Mutations in a minibinder against an Enterococcus LURP-one-related protein

The target was a LURP-one-related/scramblase family protein from Enterococcus.

Target sequence: MSEYLIQQKYLGQAARTVVKNPAGVPQFLLVGSWGPKGNVLSVYSMSGTLLAFVKRVPWSFGTRFDLYQDYQKVGTMNRLFHFTLDLYYIQKLGWHVFGNVEEHQYHIFQFRRQVMAMTSGSFTFGDCYVLDIPQVTEAPLAICIASVLDYWLYNTKKDPQKNLKPNLSLD

Starting binder sequence: SSSKEKKMEKLFKAAHKALLLARKLTEKKIKKQKKKIKKKKGGDDEEEKEDKDFLAYLQNNLSIVLLIISEVEDYLDDVAKKNN

Modelled complex:
Amino acid sequence: MSEYLIQQKYLGQAARTVVKNPAGVPQFLLVGSWGPKGNVLSVYSMSGTLLAFVKRVPWSFGTRFDLYQDYQKVGTMNRLFHFTLDLYYIQKLGWHVFGNVEEHQYHIFQFRRQVMAMTSGSFTFGDCYVLDIPQVTEAPLAICIASVLDYWLYNTKKDPQKNLKPNLSLD
Amino acid sequence: SSSKEKKMEKLFKAAHKALLLARKLTEKKIKKQKKKIKKKKGGDDEEEKEDKDFLAYLQNNLSIVLLIISEVEDYLDDVAKKNN
Repeated sequence: MSEYLIQQKYLGQAARTVVKNPAGVPQFLLVGSWGPKGNVLSVYSMSGTLLAFVKRVPWSFGTRFDLYQDYQKVGTMNRLFHFTLDLYYIQKLGWHVFGNVEEHQYHIFQFRRQVMAMTSGSFTFGDCYVLDIPQVTEAPLAICIASVLDYWLYNTKKDPQKNLKPNLSLD
Repeated sequence: SSSKEKKMEKLFKAAHKALLLARKLTEKKIKKQKKKIKKKKGGDDEEEKEDKDFLAYLQNNLSIVLLIISEVEDYLDDVAKKNN
């Protein structure tokens, strides 16, 4: 199956988080946190190979996240200054991300092909994001994107547009 | 399945409405920013650079919005043709 579980309370908060499949089998290791000095989240294979990472970059117009795969920058994510929906575009891959923040539902598309569907689920061990990523080679970068989406859901007060729910306004 | 296709169509229609609003708001902000830069022509070099950088940021956002609108409209047009 192509589903991955990440505990919401640990994502971006704990220095290490294991990404598991629904059977509880570890699939990836997510390293890093969004602290005062923590600006990088990295996705490793269980054998310790770095597969993808994302850097949080301070910027005059808000917070920007730079996405890397194979040590090459593949795109950026920043909350568009004046949108009323969460909308992101990953330039080199042609991936666009949109979804409903209140329902914790996001989708990544390359044209009409769905790269990822992200939802929330409640489990006895805690609330998780459920990531449906059909192609395993895309999972590390998609997990990085999910980490950025979690940041915006959890840390909206630190964004210059911090008073905006799914609706972004001009001014 | 037909159910998944209907869900995708509903999602893209909702995204289309939001994208058209985002386009309108972005264009409005770009117009305001161009006027701001024109009024301050010949001012402080650092302030002028910041204002031009912000304009470039807005223009890049508009380009992204327009690209996504085109992809969404192509999809919705194709769905309409299949229903006919």

All structures and effects on binding described here were computed, not measured, and may be mistaken.

The first mutant, p.Glu50Tyr, replaced a glutamate in the binder's second helix that had no lasting contact with the target. Computed binding stayed about level, and the starting design was kept. The tyrosine lay against target Ser60 and Phe61, and binder Asp53 also reached Phe61, but the added contact brought no evident benefit.

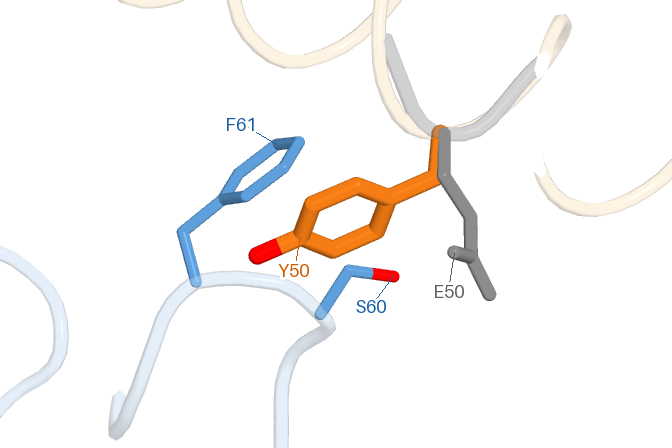
The p.Glu50Tyr site, with the old binder laid onto the new pose, shows the old side chain in gray, the new in orange, and target Ser60 and Phe61 in blue. In every panel, a dashed line is a polar contact in that particular model; the discussion ignores those that don't recur across predictions.

In the first helix, p.Leu25Met changed a leucine that only grazed target His82 and Leu168. The mutant ranked higher and became the best design so far. The methionine settled against target Phe81 and the binder shifted its position. A flexible, unbranched side chain may have fitted this aromatic surface more easily than leucine.

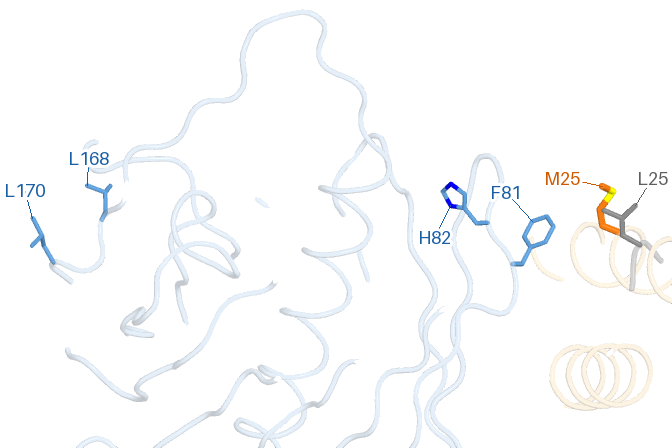
The p.Leu25Met site with target Phe81, His82, Leu168 and Leu170.

Next, p.Ala15Trp + p.Asp78Tyr altered a first-helix alanine resting on target Phe98 and a second-helix aspartate salt-bridged to target Arg112. Computed binding went down, and the pair was dropped. The tryptophan spread across target Phe98, His107 and Phe109, while the tyrosine touched Arg112 without pairing with its charge. Either the lost salt bridge or the tryptophan's bulk could have been responsible.

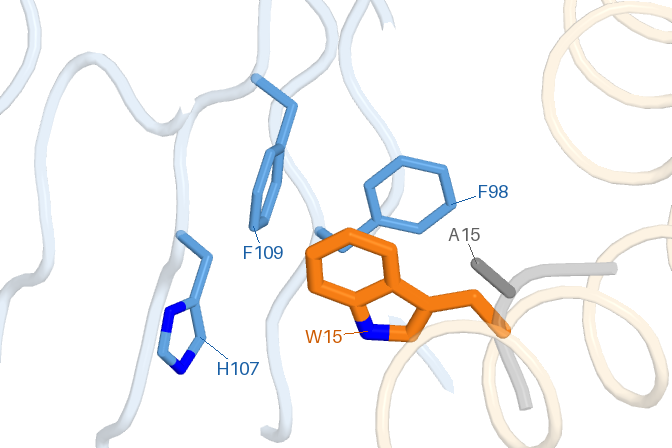
The p.Ala15Trp site with target Phe98, His107 and Phe109.

The mutation p.Tyr75His exchanged a second-helix ring that lay against target Arg112. It was predicted to be harmful and was not kept. Histidine still met the arginine, but its smaller, less electron-rich ring was probably a poorer partner for a positive charge.

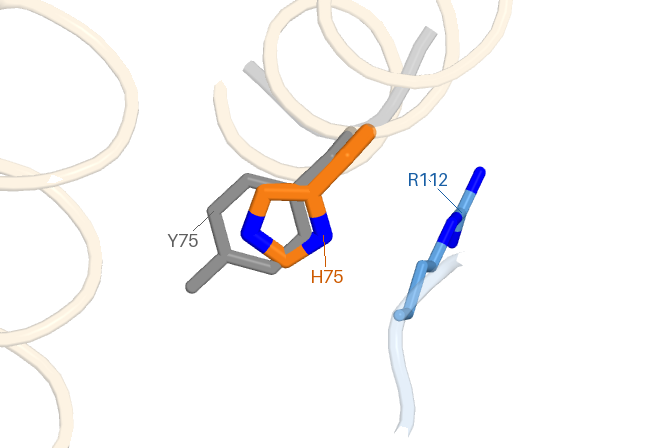
The p.Tyr75His site beside target Arg112.

In p.Asp53Glu + p.Asn61Gln, two second-helix side chains each grew by one carbon. The aspartate had brushed target Phe61, and the asparagine had rested on target Leu80. The ranking hardly moved, so neither was retained. The glutamate made fuller contact with Phe61, and the glutamine hydrogen-bonded to the backbone of target Arg79. The cost of ordering longer side chains may have offset these gains.

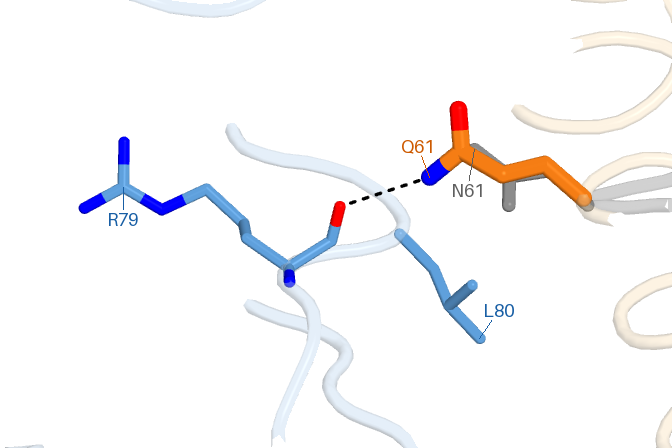
The p.Asn61Gln site with target Arg79 and Leu80.

The first-helix mutant p.Ala15Gly + p.Leu19Tyr + p.Leu21Phe changed residues touching, respectively, target Phe98, Leu87, and the Phe81 and Phe83 pair. It was predicted to be harmless, though no improvement, and was set aside. Glycine nearly lost Phe98, whereas tyrosine reached it, kept Leu87 and hydrogen-bonded to the backbone of target Val97. The new phenylalanine held only Phe81. Gains and losses may have cancelled.

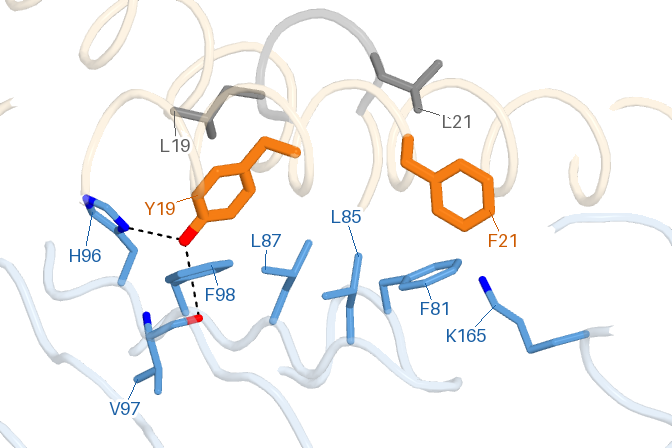
The p.Leu19Tyr + p.Leu21Phe sites amid target residues including Phe81, Leu87, Val97 and Phe98.

With p.Ala14Glu + p.Ile68Leu, the changes fell on a first-helix alanine skimming target Leu85 and a second-helix isoleucine lying on target Tyr89 and His96. Computed binding went up, and both were carried forward. The glutamate found no stable partner, and the leucine kept only His96, so the contacts did not explain the gain. Leucine's greater preference for helices was one possible contribution.

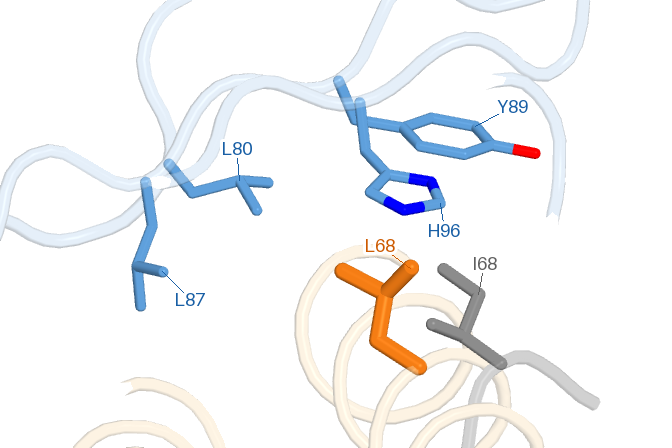
The p.Ile68Leu site with target Leu80, Leu87, Tyr89 and His96.

The mutant p.Ala15Leu + p.Phe54Ile replaced the alanine on target Phe98 and a second-helix phenylalanine on target Phe61. It ranked alongside the best design so far, which stayed in place. Both contacts survived as the binder moved, suggesting that these target rings could accommodate other hydrophobic partners.

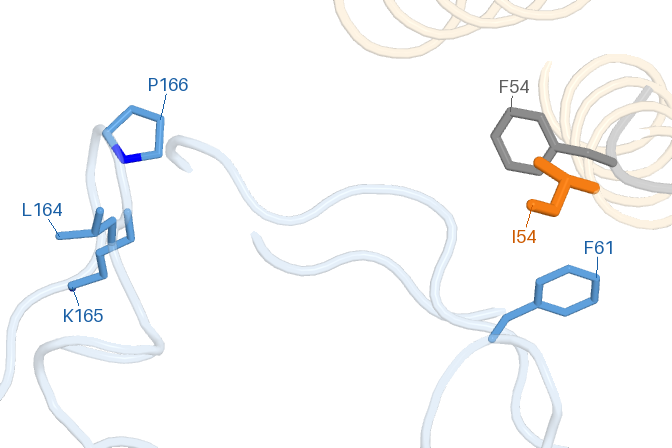
The p.Phe54Ile site with target Phe61, Leu164, Lys165 and Pro166.

Three second-helix residues changed in p.Glu50Asp + p.Tyr75Trp + p.Asp78Arg. The glutamate had no regular partner, while the tyrosine lay against target Arg112 and the aspartate paired with its charge. This was a far poorer predicted binder and was discarded. It could not be placed reliably on the target, leaving its contacts unknown. Repulsion between the new arginine and target Arg112 was plausible, but no mutation was isolated.

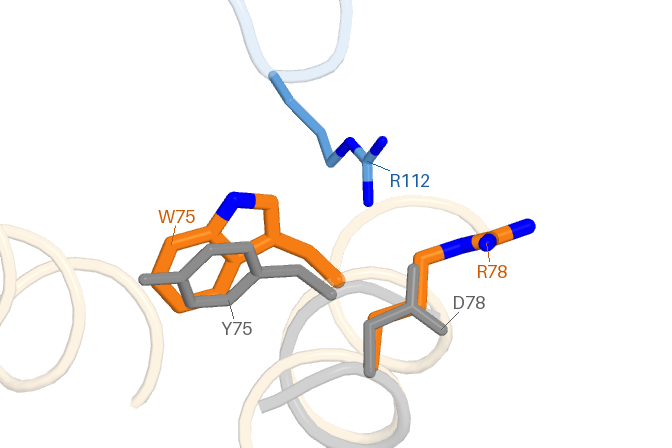
The p.Tyr75Trp + p.Asp78Arg sites with target Arg112.

The mutation p.Leu67Ile rearranged a second-helix side chain in marginal contact with target Tyr89. Computed binding went down sharply, so leucine stayed. Isoleucine actually touched Tyr89 more fully, which did not account for the loss. Branching next to the backbone may have strained the helix or its packing within the binder.

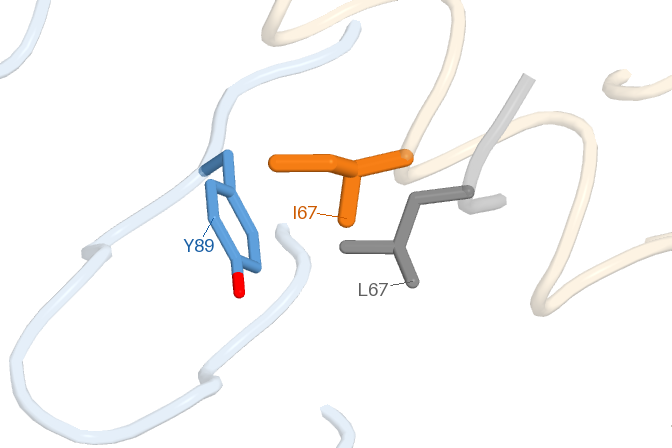
The p.Leu67Ile site beside target Tyr89.

Also in the second helix, p.Leu58Lys + p.Glu71Thr replaced a leucine with no persistent target contact and a glutamate lying along target Phe111. The mutant ranked lower and was dropped. Lysine likewise found no partner, and threonine kept Phe111. The cost may have been internal, from adding charge at a hydrophobic position or from threonine's weak preference for helices.

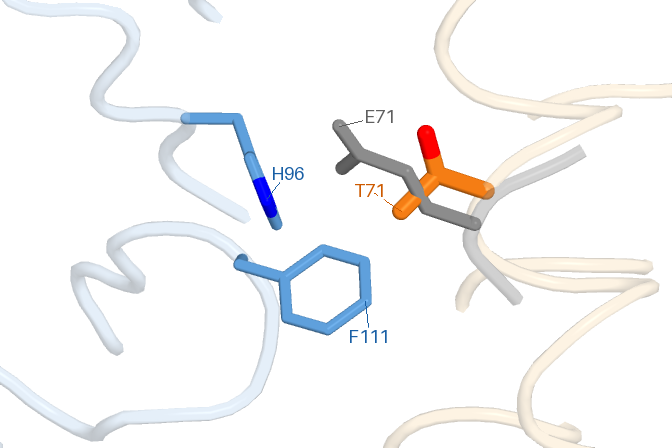
The p.Glu71Thr site with target His96 and Phe111.

The mutation p.Ile64Val shortened a second-helix residue seated on target Leu80 and Tyr89. It was predicted to be harmless but offered no advantage, and isoleucine remained. Valine reached both partners, so the extra carbon appeared dispensable.

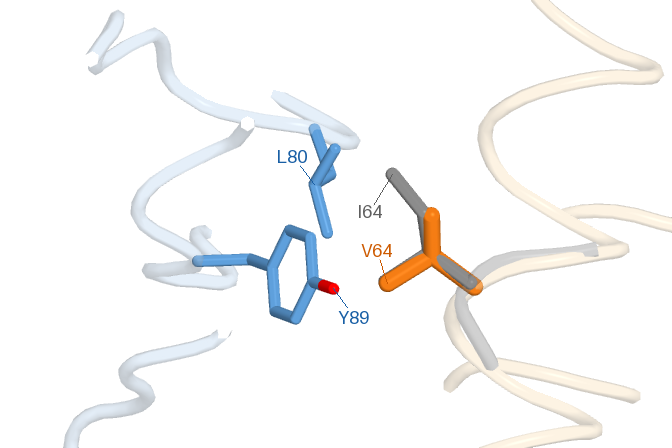
The p.Ile64Val site with target Leu80 and Tyr89.

In p.Ala18His + p.Thr26Tyr + p.Asp74Ser, the first-helix alanine had rested on target Leu85, the threonine had grazed target Phe81, and the second-helix aspartate had brushed target Arg112. The combination was predicted to be helpful and became the best design so far. Histidine nestled among target Phe81, Phe83, Leu85 and Phe98 and hydrogen-bonded to Thr84. Tyrosine lay against target Leu80 and hydrogen-bonded to its backbone, while serine remained peripheral. Binder Asn60 also gained a hydrogen bond to target Gln91. The two polar rings probably suited these hydrophobic surfaces with their exposed bonding groups, although the individual contributions were not separated.

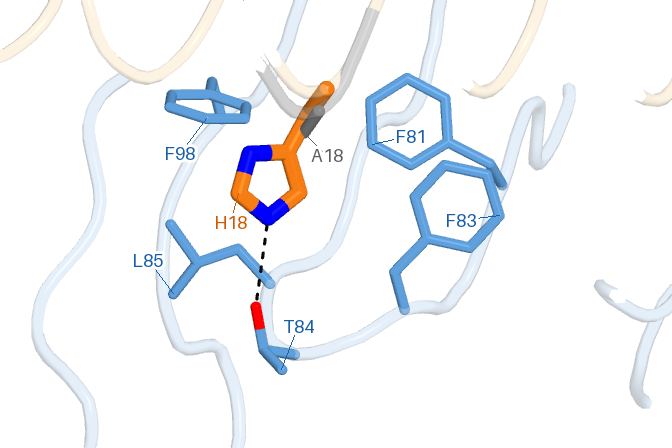
The p.Ala18His site with target Phe81, Phe83, Thr84, Leu85 and Phe98.

The first-helix pair p.Phe12Leu + p.Met25Leu removed a ring lying on target Phe109 and Arg112 and reverted a methionine that by then only skimmed target Leu80. It ranked far lower and was rejected. Binder Leu12 had no lasting target contact, Leu25 met target Pro166, and binder Met8 lost target Arg112. Leucine seemed unable to match the phenylalanine's reach, though either mutation could have contributed.

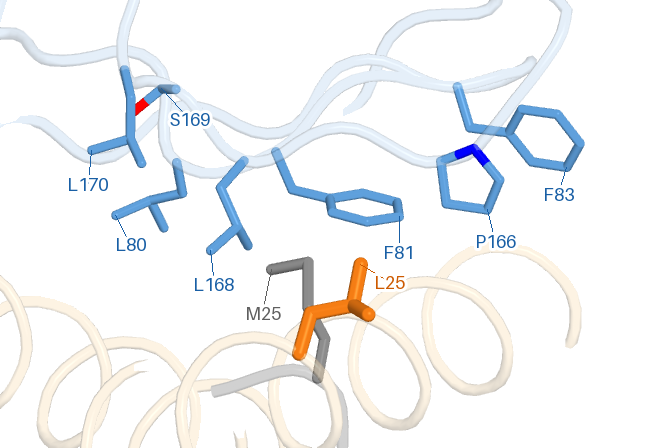
The p.Met25Leu site amid target residues including Leu80, Phe81 and Pro166.

The mutation p.Leu21Ile altered a first-helix leucine resting on target Phe83. The result was a much poorer predicted binder, and leucine was kept. Isoleucine met target Phe81 instead, and binder His18 lost both Phe81 and Phe83. Moving the branch point probably disturbed the fit of that histidine, one helical turn away.

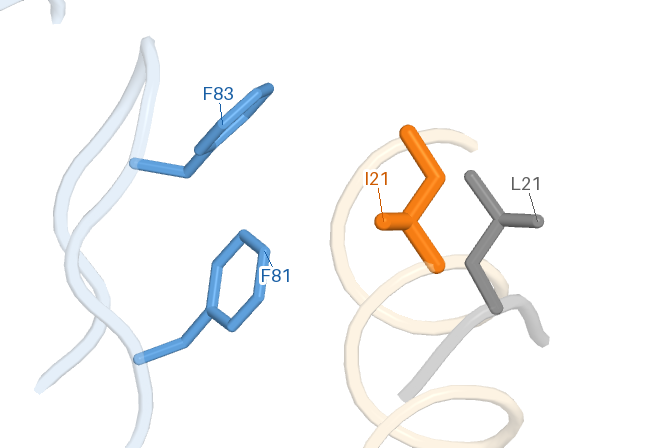
The p.Leu21Ile site with target Phe81 and Phe83.

Then p.Met25Leu was tried alone, again replacing the methionine at the edge of target Leu80. Computed binding went down, and methionine stayed. The leucine touched target Leu170, while binder Leu21 lost target Phe83, so methionine may have mattered by letting its neighbors fit. The drop was smaller than with p.Phe12Leu included, implying that binder Phe12 made its own contribution.

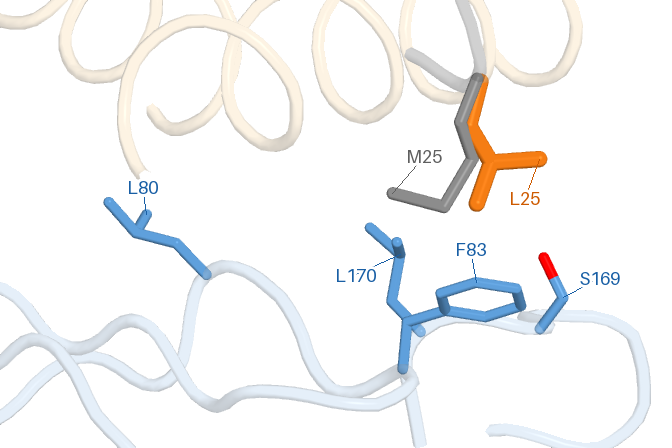
The p.Met25Leu site with target Leu80, Phe83, Ser169 and Leu170.

The mutation p.Leu11Val trimmed a first-helix residue sitting on target strand residues Phe98, His107 and Phe109. It was predicted to be harmful and was left out. Valine kept those partners, but binder Asn60 and Asn61 lost their hydrogen bonds to target Gln91 and Asn78. The shorter side chain may have changed how the other helix was seated.

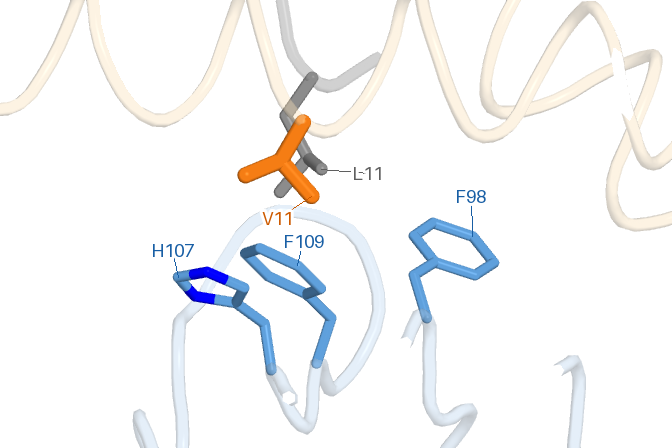
The p.Leu11Val site with target Phe98, His107 and Phe109.

The mutant p.Tyr26His + p.Glu71Phe replaced the tyrosine bonded to the backbone of target Leu80 and the glutamate against target Phe111. It ranked far lower and was not adopted. No dependable bound arrangement emerged, so contacts offered no explanation. Histidine may have been too short to reach the backbone, or phenylalanine too bulky for its site.

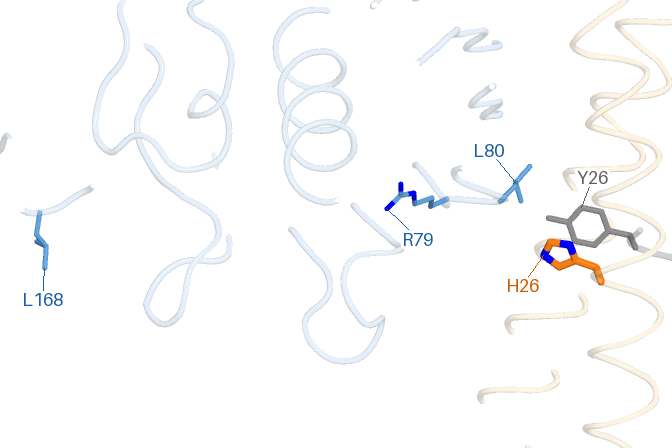
The p.Tyr26His site with target Arg79, Leu80 and Leu168.

The best design overall carried p.Ala14Glu + p.Ala18His + p.Leu25Met + p.Thr26Tyr + p.Ile68Leu + p.Asp74Ser. It ranked far higher than the start, and its interface was predicted with confidence.

Final binder sequence: SSSKEKKMEKLFKEAHKHLLLARKMYEKKIKKQKKKIKKKKGGDDEEEKEDKDFLAYLQNNLSIVLLLISEVESYLDDVAKKNN

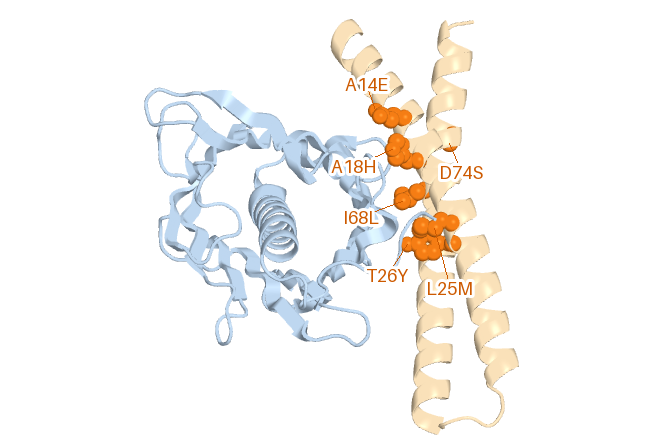
The final complex, with the target in pale blue, the binder in pale orange and side chains that differ from the start as orange spheres.

The predictions favored a binder that covered the target's aromatic strands and loops with closely fitting, mostly hydrophobic side chains. On the first helix, that meant Leu11 and an aromatic Phe12 around target Phe109, Leu21 on target Phe83, and a flexible Met25. Hydrogen-bonding rings at binder positions 18 and 26, introduced together with Ser74, suited the target stretch from Leu80 to Leu85. On the second helix, Phe54 and Tyr57 covered target Phe61, and aliphatic residues at 64 and 68 covered target Tyr89. Tyr75, probably aided by the negative charge of binder Asp78, held target Arg112.

The predictions disfavored isoleucine or valine where they replaced binder leucines 11, 21 and 67, leucine at 25, histidine at 75, and combinations that removed Phe12, Glu71 or Asp78. Extra contact near target Phe61 brought no clear gain, and preserving the fit of neighboring residues appeared to matter more than simply touching more of the target.